The target is a putative anti-sigma factor antagonist from Magnetospira sp.

Target sequence: MDLQHSPTLRKILLGGLESGRHVVVDLGGVSLVDSSALAAFVEAYQKAQTTKKEFILGDAQAPVWRIISLARLDRVLPLYSDPKTMAERLESGLTSV

Starting minibinder sequence: PDWPGILIKFRIEAAGRIERLYRRGRFRDERELEEFERVFDRYVDRIERAIENGESDEEIERLMEEFERVIDRLERRLERRA

Backbone model:
Amino acid sequence: MDLQHSPTLRKILLGGLESGRHVVVDLGGVSLVDSSALAAFVEAYQKAQTTKKEFILGDAQAPVWRIISLARLDRVLPLYSDPKTMAERLESGLTSV
Amino acid sequence: PDWPGILIKFRIEAAGRIERLYRRGRFRDERELEEFERVFDRYVDRIERAIENGESDEEIERLMEEFERVIDRLERRLERRA
Repeated sequence: MDLQHSPTLRKILLGGLESGRHVVVDLGGVSLVDSSALAAFVEAYQKAQTTKKEFILGDAQAPVWRIISLARLDRVLPLYSDPKTMAERLESGLTSV
Repeated sequence: PDWPGILIKFRIEAAGRIERLYRRGRFRDERELEEFERVFDRYVDRIERAIENGESDEEIERLMEEFERVIDRLERRLERRA
């Protein structure tokens, strides 16, 4: 699965956070992201910080991990290897891709 | 201007250009990729520091333009190998 249609992704992520929900993105089925998808992730993370919600990414495959690392977002975006464990850390509703 | 946000967007776009070159096999080896990553990191660090220190918009713009020129030059060098 590719995440190359960033405007829709951005709206889903921000909409979830603006409605007061935590957001978890399961990247396990994602083989490719482009710069638009990364920008959406960063905007969602920044929104989560200002709304005091969690924005978590999980299970990134090697190609996705590489672009995140090149942008130096691996130390910014909270990346975890197990999205189920991430969801269990959150006590409220979830939004996923 | 929202310099931290602008720099993040620029980092993402520049990283996308480098990743595309990597996927296309344009780097000679991992050492060459690491060299480009170090140049990229050095410029990001310089610009982040300028923002944190409250340097003028003009100076930050100048650094951003220099960074873009360096990425453009590196990209053109790698594309010429094809």

All structures and binding outcomes here are computed predictions, and experiments might show something different.

## Design 1

Problem: On binder helix 1, Ala15 contacts target Leu70 and Ala71, Ile18 grazes Leu70, and Glu19 meets Ile67. On helix 2, Asp41 salt-bridges target Arg72. Will A15G, I18D, E19K and D41Y loosen binding?

Solution: Yes, predicted binding is far weaker, with no reliable pose. Losing both nonpolar surface and a salt bridge may be responsible.

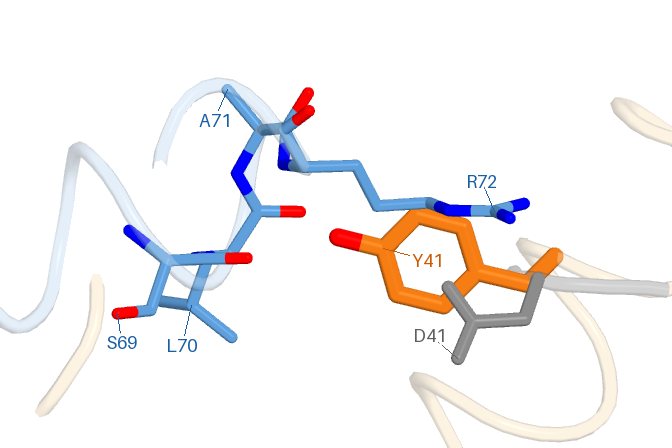
D41Y overlaid on the earlier pose near target Arg72, with old side chains gray, new ones orange and target residues blue. Only one of the repeated predictions is pictured each time, with dashes for its possible hydrogen bonds; the text follows the consensus of the predictions, so the two can differ.

## Design 2

Problem: Binder Asp41 and Asp45, both on helix 2, salt-bridge target Arg72. Which way do D41Q and D45E move binding?

Solution: Predicted binding hardly moves, so the starting design remains the current lead. Gln41 hydrogen-bonds to target Arg72, while Glu45 only brushes it. A neutral polar partner apparently suffices here.

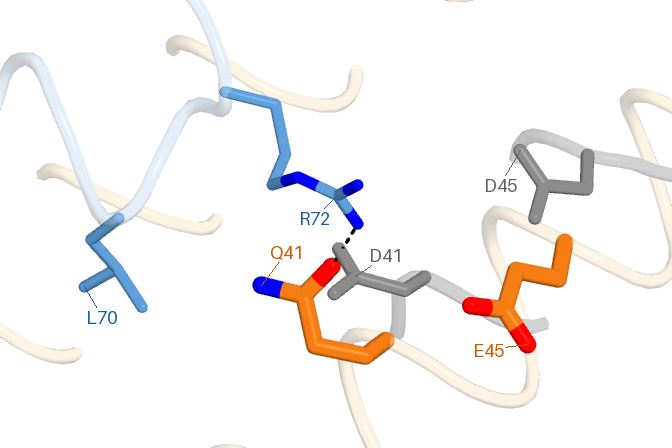
D41Q and D45E beside target Leu70 and Arg72.

## Design 3

Problem: Binder Ala15 and Glu37 (helix 2) rest against target Leu70, and Gly16 skims Ile67. Should the A15F, G16F, E37L variant bind worse?

Solution: Yes, it is predicted to bind worse. No dependable pose emerges, but two aromatic rings may crowd this close-fitting stretch of helix 1.

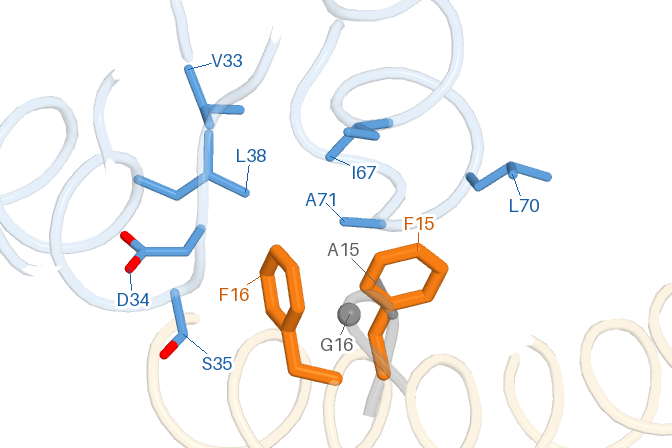
A15F and G16F near target Ile67, Leu70 and Ala71.

## Design 4

Problem: On helix 1, Arg11 hydrogen-bonds to the target backbone at Ala71 and Arg72, and Ile12 sits against target Ser35, Leu38 and Leu73. Will R11M and I12V weaken binding?

Solution: No, predicted binding is far tighter, and this becomes the current lead. The pose shifts: Met11 lies against target Arg72 and Leu73, and Val12 adds Ala39 to that position's contacts. Nonpolar packing probably suits this patch, though neither substitution is tested alone.

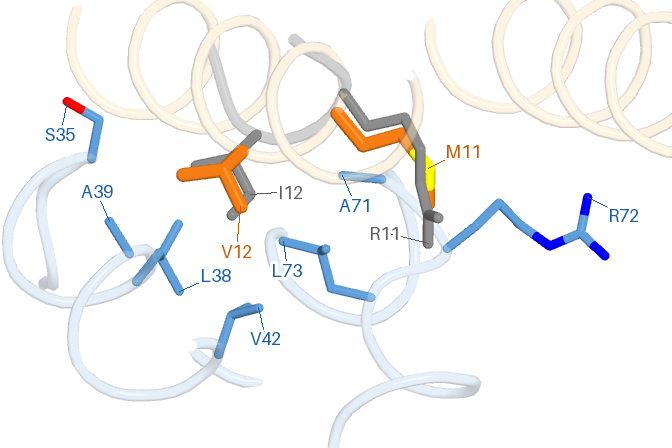
R11M and I12V beside target Leu38, Ala39, Arg72 and Leu73.

## Design 5

Problem: Binder Glu19 now touches target Leu32, Val33 and Ile67, while Phe40 on helix 2 meets Leu70 and Ala71. How does binding change with E19N and F40Y?

Solution: Predicted binding falls. Tyr40 gains a hydrogen bond to target Ala71's backbone, but the shorter Asn19 keeps only Ile67. The lost packing may outweigh the new bond.

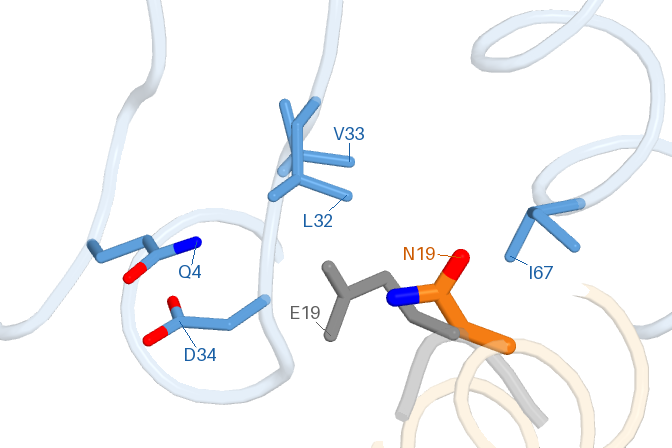
E19N near target Leu32, Val33 and Ile67.

## Design 6

Problem: Arg23 on helix 1 leans on target Leu32, and Glu34 on helix 2 grazes target Arg66. Should we expect worse binding from R23L and E34L?

Solution: Yes, the prediction is far worse. Both leucines keep those contacts, while binder Glu19 trades packing on target Ile67 for backbone hydrogen bonds, and binder Tyr22 also leaves Ile67. These changes do not clearly explain so large a drop.

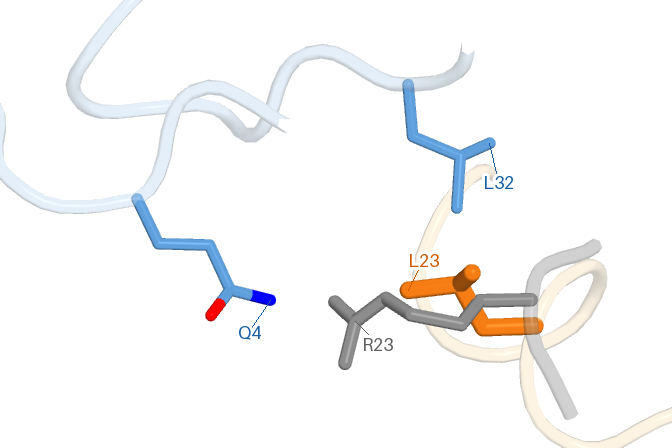
R23L beside target Gln4 and Leu32.

## Design 7

Problem: Binder Arg23 contacts target Leu32, Phe40 contacts Leu70 and Ala71, and Asp41 pairs with Arg72. Will the target be held less tightly after R23Q, F40Y and D41L?

Solution: Yes, much less tightly in the model. Tyr40 hydrogen-bonds to target Leu70's backbone, but Gln23 and Leu41 make only glancing contacts. Leucine offers the arginine no polar partner, which probably contributes.

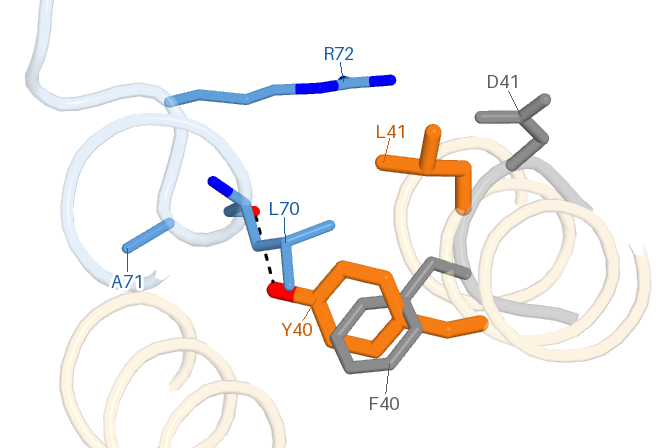
F40Y and D41L near target Leu70 and Arg72, with the old binder overlaid on the new pose.

## Design 8

Problem: Binder Gly16 and Glu34 skim target Ser35 and Arg66, while Arg23 and Asp41 engage target Leu32 and Arg72. Where do G16L, R23Q, E34P and D41E take binding?

Solution: Downward, the model predicts. In a shifted pose, Leu16 reaches target Ile67, but Gln23 leaves Leu32 and Glu41 forms no salt bridge. Proline may also distort helix 2.

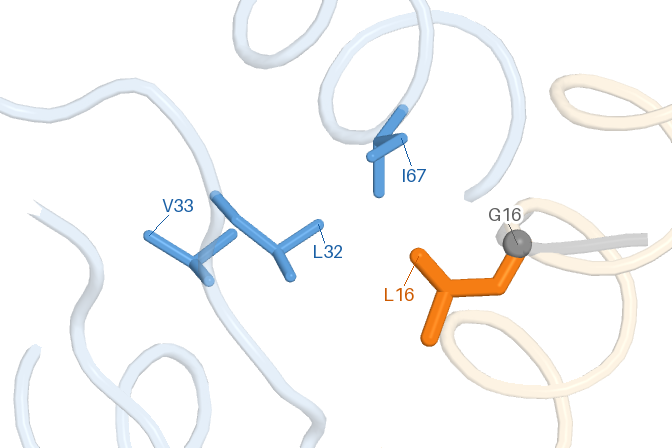
G16L near target Val33 and Ile67, with the old binder overlaid on the new pose.

## Design 9

Problem: Binder Met11 and Val12 share target Leu73, Glu19 spans Leu32, Val33 and Ile67, and loop residue Asp29 has no lasting contact. Should M11Q, V12I, E19N and D29S make binding worse?

Solution: Yes, predicted binding is worse. Ile12 retains target Leu73, but Gln11 swaps its packing for a hydrogen bond to Ala71's backbone, and Asn19 touches only Ile67. Reduced packing by the two amides is a plausible cause.

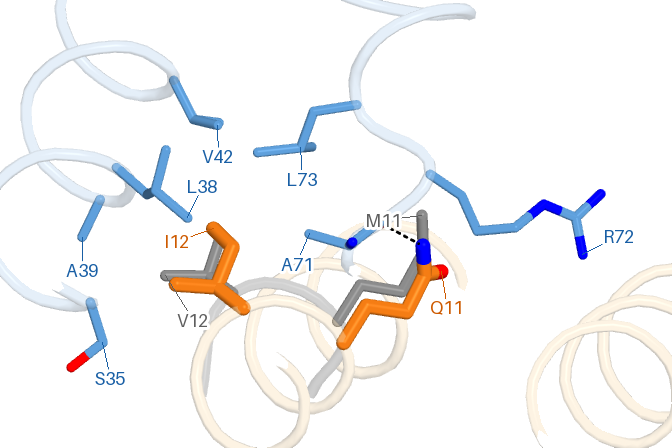
M11Q and V12I beside target Leu38, Ala71 and Leu73.

## Design 10

Problem: Binder Met11 covers target Arg72 and Leu73, Val12 sits by Leu38, and Glu19 reaches Leu32, Val33 and Ile67. Will M11Y, V12I and E19A loosen binding?

Solution: No, predicted binding tightens, making this the current lead. Tyr11 lies on target Ala71 and Arg72, Ile12 keeps Leu38, and Ala19 keeps Ile67. Design 9 also has V12I, so the difference probably comes from tyrosine's broad ring, helix-friendly alanine, or both.

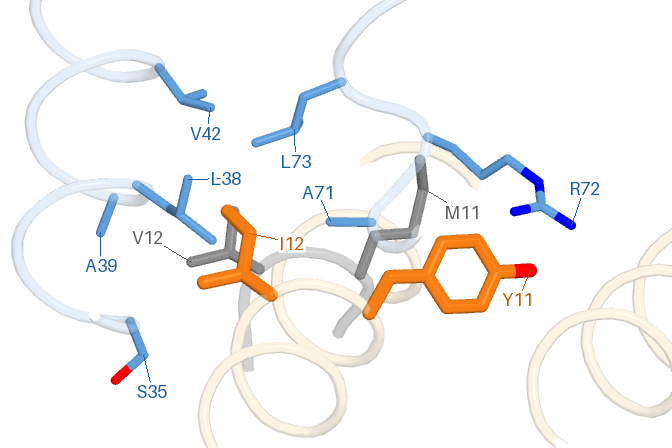
M11Y and V12I beside target Leu38, Ala71 and Arg72.

## Design 11

Problem: Binder Ala19 touches target Ile67, while Glu37 and Asp41 salt-bridge target Arg66 and Arg72. Which way does binding go with A19V, E37R and D41E?

Solution: Sharply down in the prediction, leaving no trustworthy pose. Repulsion between the new Arg37 and target Arg66 is one possible cause.

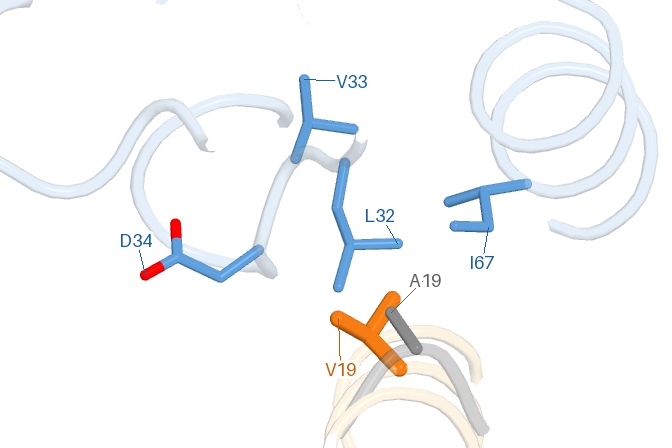
A19V near target Leu32, Val33 and Ile67.

## Design 12

Problem: Glu13 on helix 1 brushes target Ser35, and Glu66 on helix 3 makes no persistent contact. Should the E13R, E66R variant bind worse?

Solution: No, it is predicted to bind about the same, and the current lead stays. Binder Arg13 still only brushes target Ser35, and binder Arg66 remains unengaged. Both seem too peripheral for charge reversal to matter.

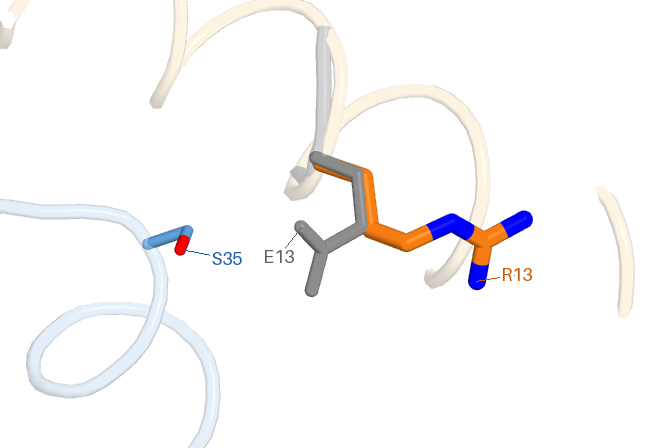
E13R beside target Ser35.

## Design 13

Problem: Binder Ile12 contacts target Ser35, Leu38 and Leu73, Tyr22 contacts Leu32 and Pro63, and Glu30 on helix 2 pairs with Arg66. Will I12T, Y22Q and E30A weaken binding?

Solution: Yes, predicted binding is far weaker. Thr12 keeps only target Leu38, Gln22 merely grazes Ile67, and Ala30 cannot form a salt bridge. These losses probably add up.

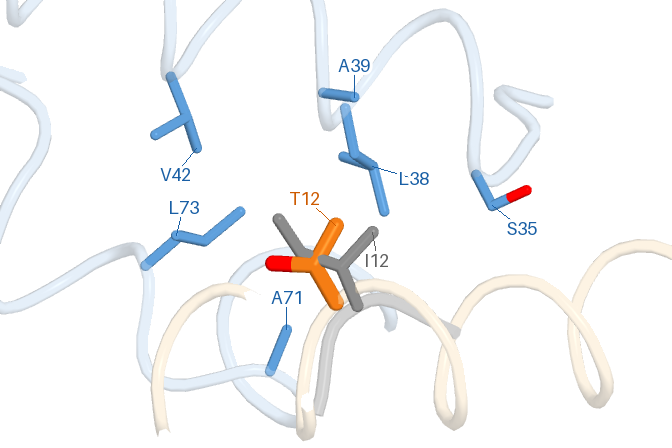
I12T near target Ser35, Leu38 and Leu73.

## Design 14

Problem: Binder Ile12 nestles against target Leu38 and Leu73, Glu13 skims Ser35, and Glu30 and Leu33 on helix 2 engage target Arg66. How does binding respond to I12L, E13Y, E30W and L33D?

Solution: It is predicted to decline. Leu12 keeps both target leucines and Asp33 takes over the salt bridge to Arg66, but neither new aromatic holds a contact. Helix 1 loses target Val42 and Ala71, suggesting a poorer fit.

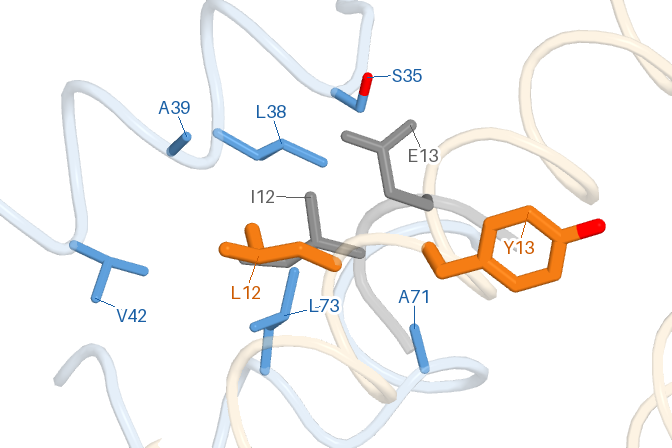
I12L and E13Y near target Ser35, Leu38 and Leu73.

## Design 15

Problem: Binder Gly16 skims target Ser35, Leu33 rests on Arg66, and Glu48 on helix 2 salt-bridges Arg75. Should G16S, L33Y and E48L bind worse than the current lead?

Solution: Yes, far worse by prediction. Removing the charge at position 48 may contribute, but without a reliable pose the cause is uncertain.

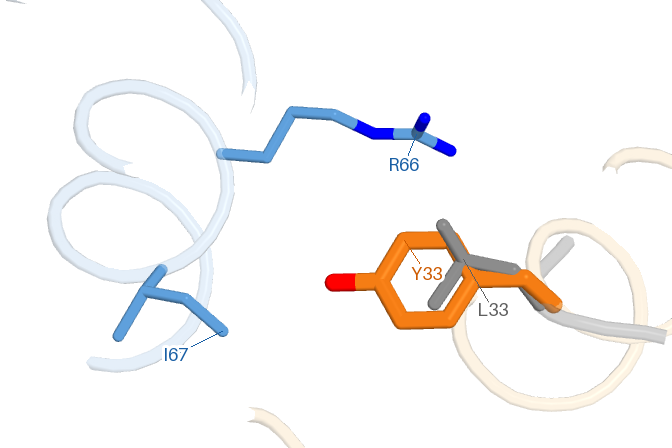
L33Y overlaid on the earlier pose near target Arg66 and Ile67.

## Design 16

Problem: Binder Tyr22 covers target Leu32 and Pro63, and Asp41 pairs with Arg72. Binder Phe10 and Glu35 have no stable target contacts. Will F10A, Y22E, E35R and D41W loosen binding?

Solution: Yes, modelled binding is much weaker, with no convincing pose. Losing the tyrosine ring and the aspartate's salt bridge could undermine both contact helices.

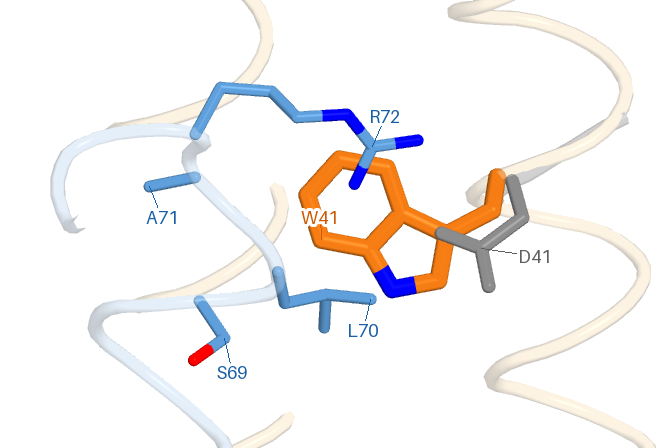
D41W overlaid on the earlier pose near target Leu70 and Arg72.

## Design 17

Problem: Binder Ile18 and Phe40 both touch target Leu70, while Gly5 (helix 1) and Asp29 (loop) have no steady contact. Which way do G5M, I18V, D29S and F40Y move binding?

Solution: Upward: predicted binding improves, and this becomes the current lead. Val18 meets target Ile67 and Leu70, Tyr40 hydrogen-bonds to Leu70's backbone, Met5 grazes Gln46, and Ser29 stays unengaged. A closer fit around target Leu70 may explain the gain, although F40Y also appears in losing designs and cannot take sole credit.

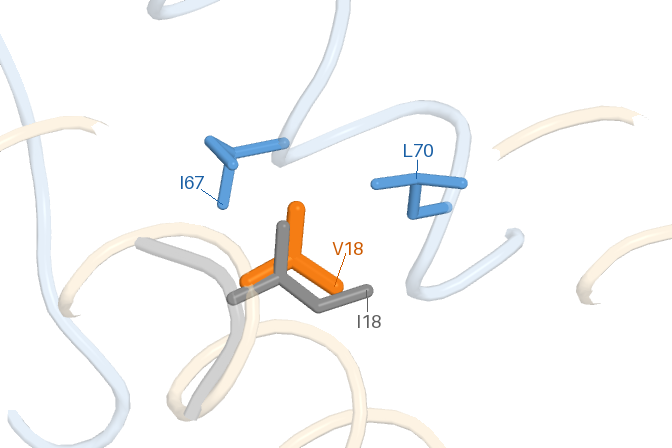
I18V beside target Ile67 and Leu70.

## What the target wants

Design 17 is the overall best, predicted to bind far better than the start. It carries G5M, R11Y, I18V, E19A, D29S and F40Y.

Final sequence: PDWPMILIKFYIEAAGRVARLYRRGRFRSERELEEFERVYDRYVDRIERAIENGESDEEIERLMEEFERVIDRLERRLERRA

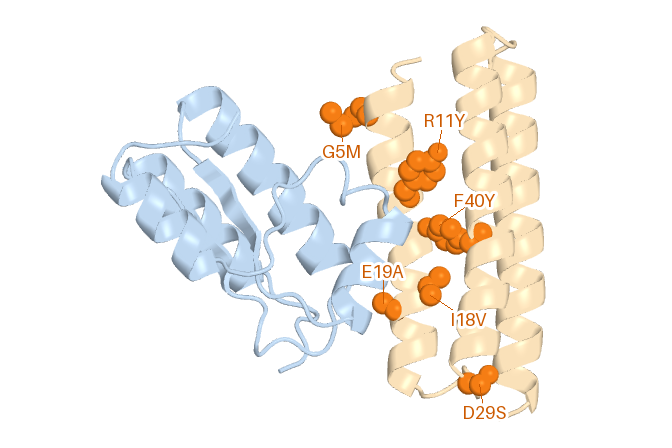
The final complex, with the target pale blue, the binder pale orange and side chains that differ from the start as orange spheres.

The predictions favor a largely nonpolar face on binder helix 1: isoleucine or valine at 12 against target Leu38 and Leu73, and small side chains at 15, 18 and 19 around target Ile67, Leu70 and Ala71. Larger residues flank these, with tyrosine or methionine at 11, and Tyr22 and Arg23 over target Leu32.

On helix 2, they favor an aromatic at 40 against target Leu70, and acids facing the target's arginines: Glu30 and Glu37 for Arg66, Asp41 for Arg72, and Glu48 for Arg75. Glutamine is tolerated at 41.

Designs fare worse with bulk at binder positions 15 or 16, threonine at 12, replacements for Tyr22 or Arg23, a positive charge at 37, or hydrophobic residues at 41. Because every substitution comes with others, these preferences remain inferences.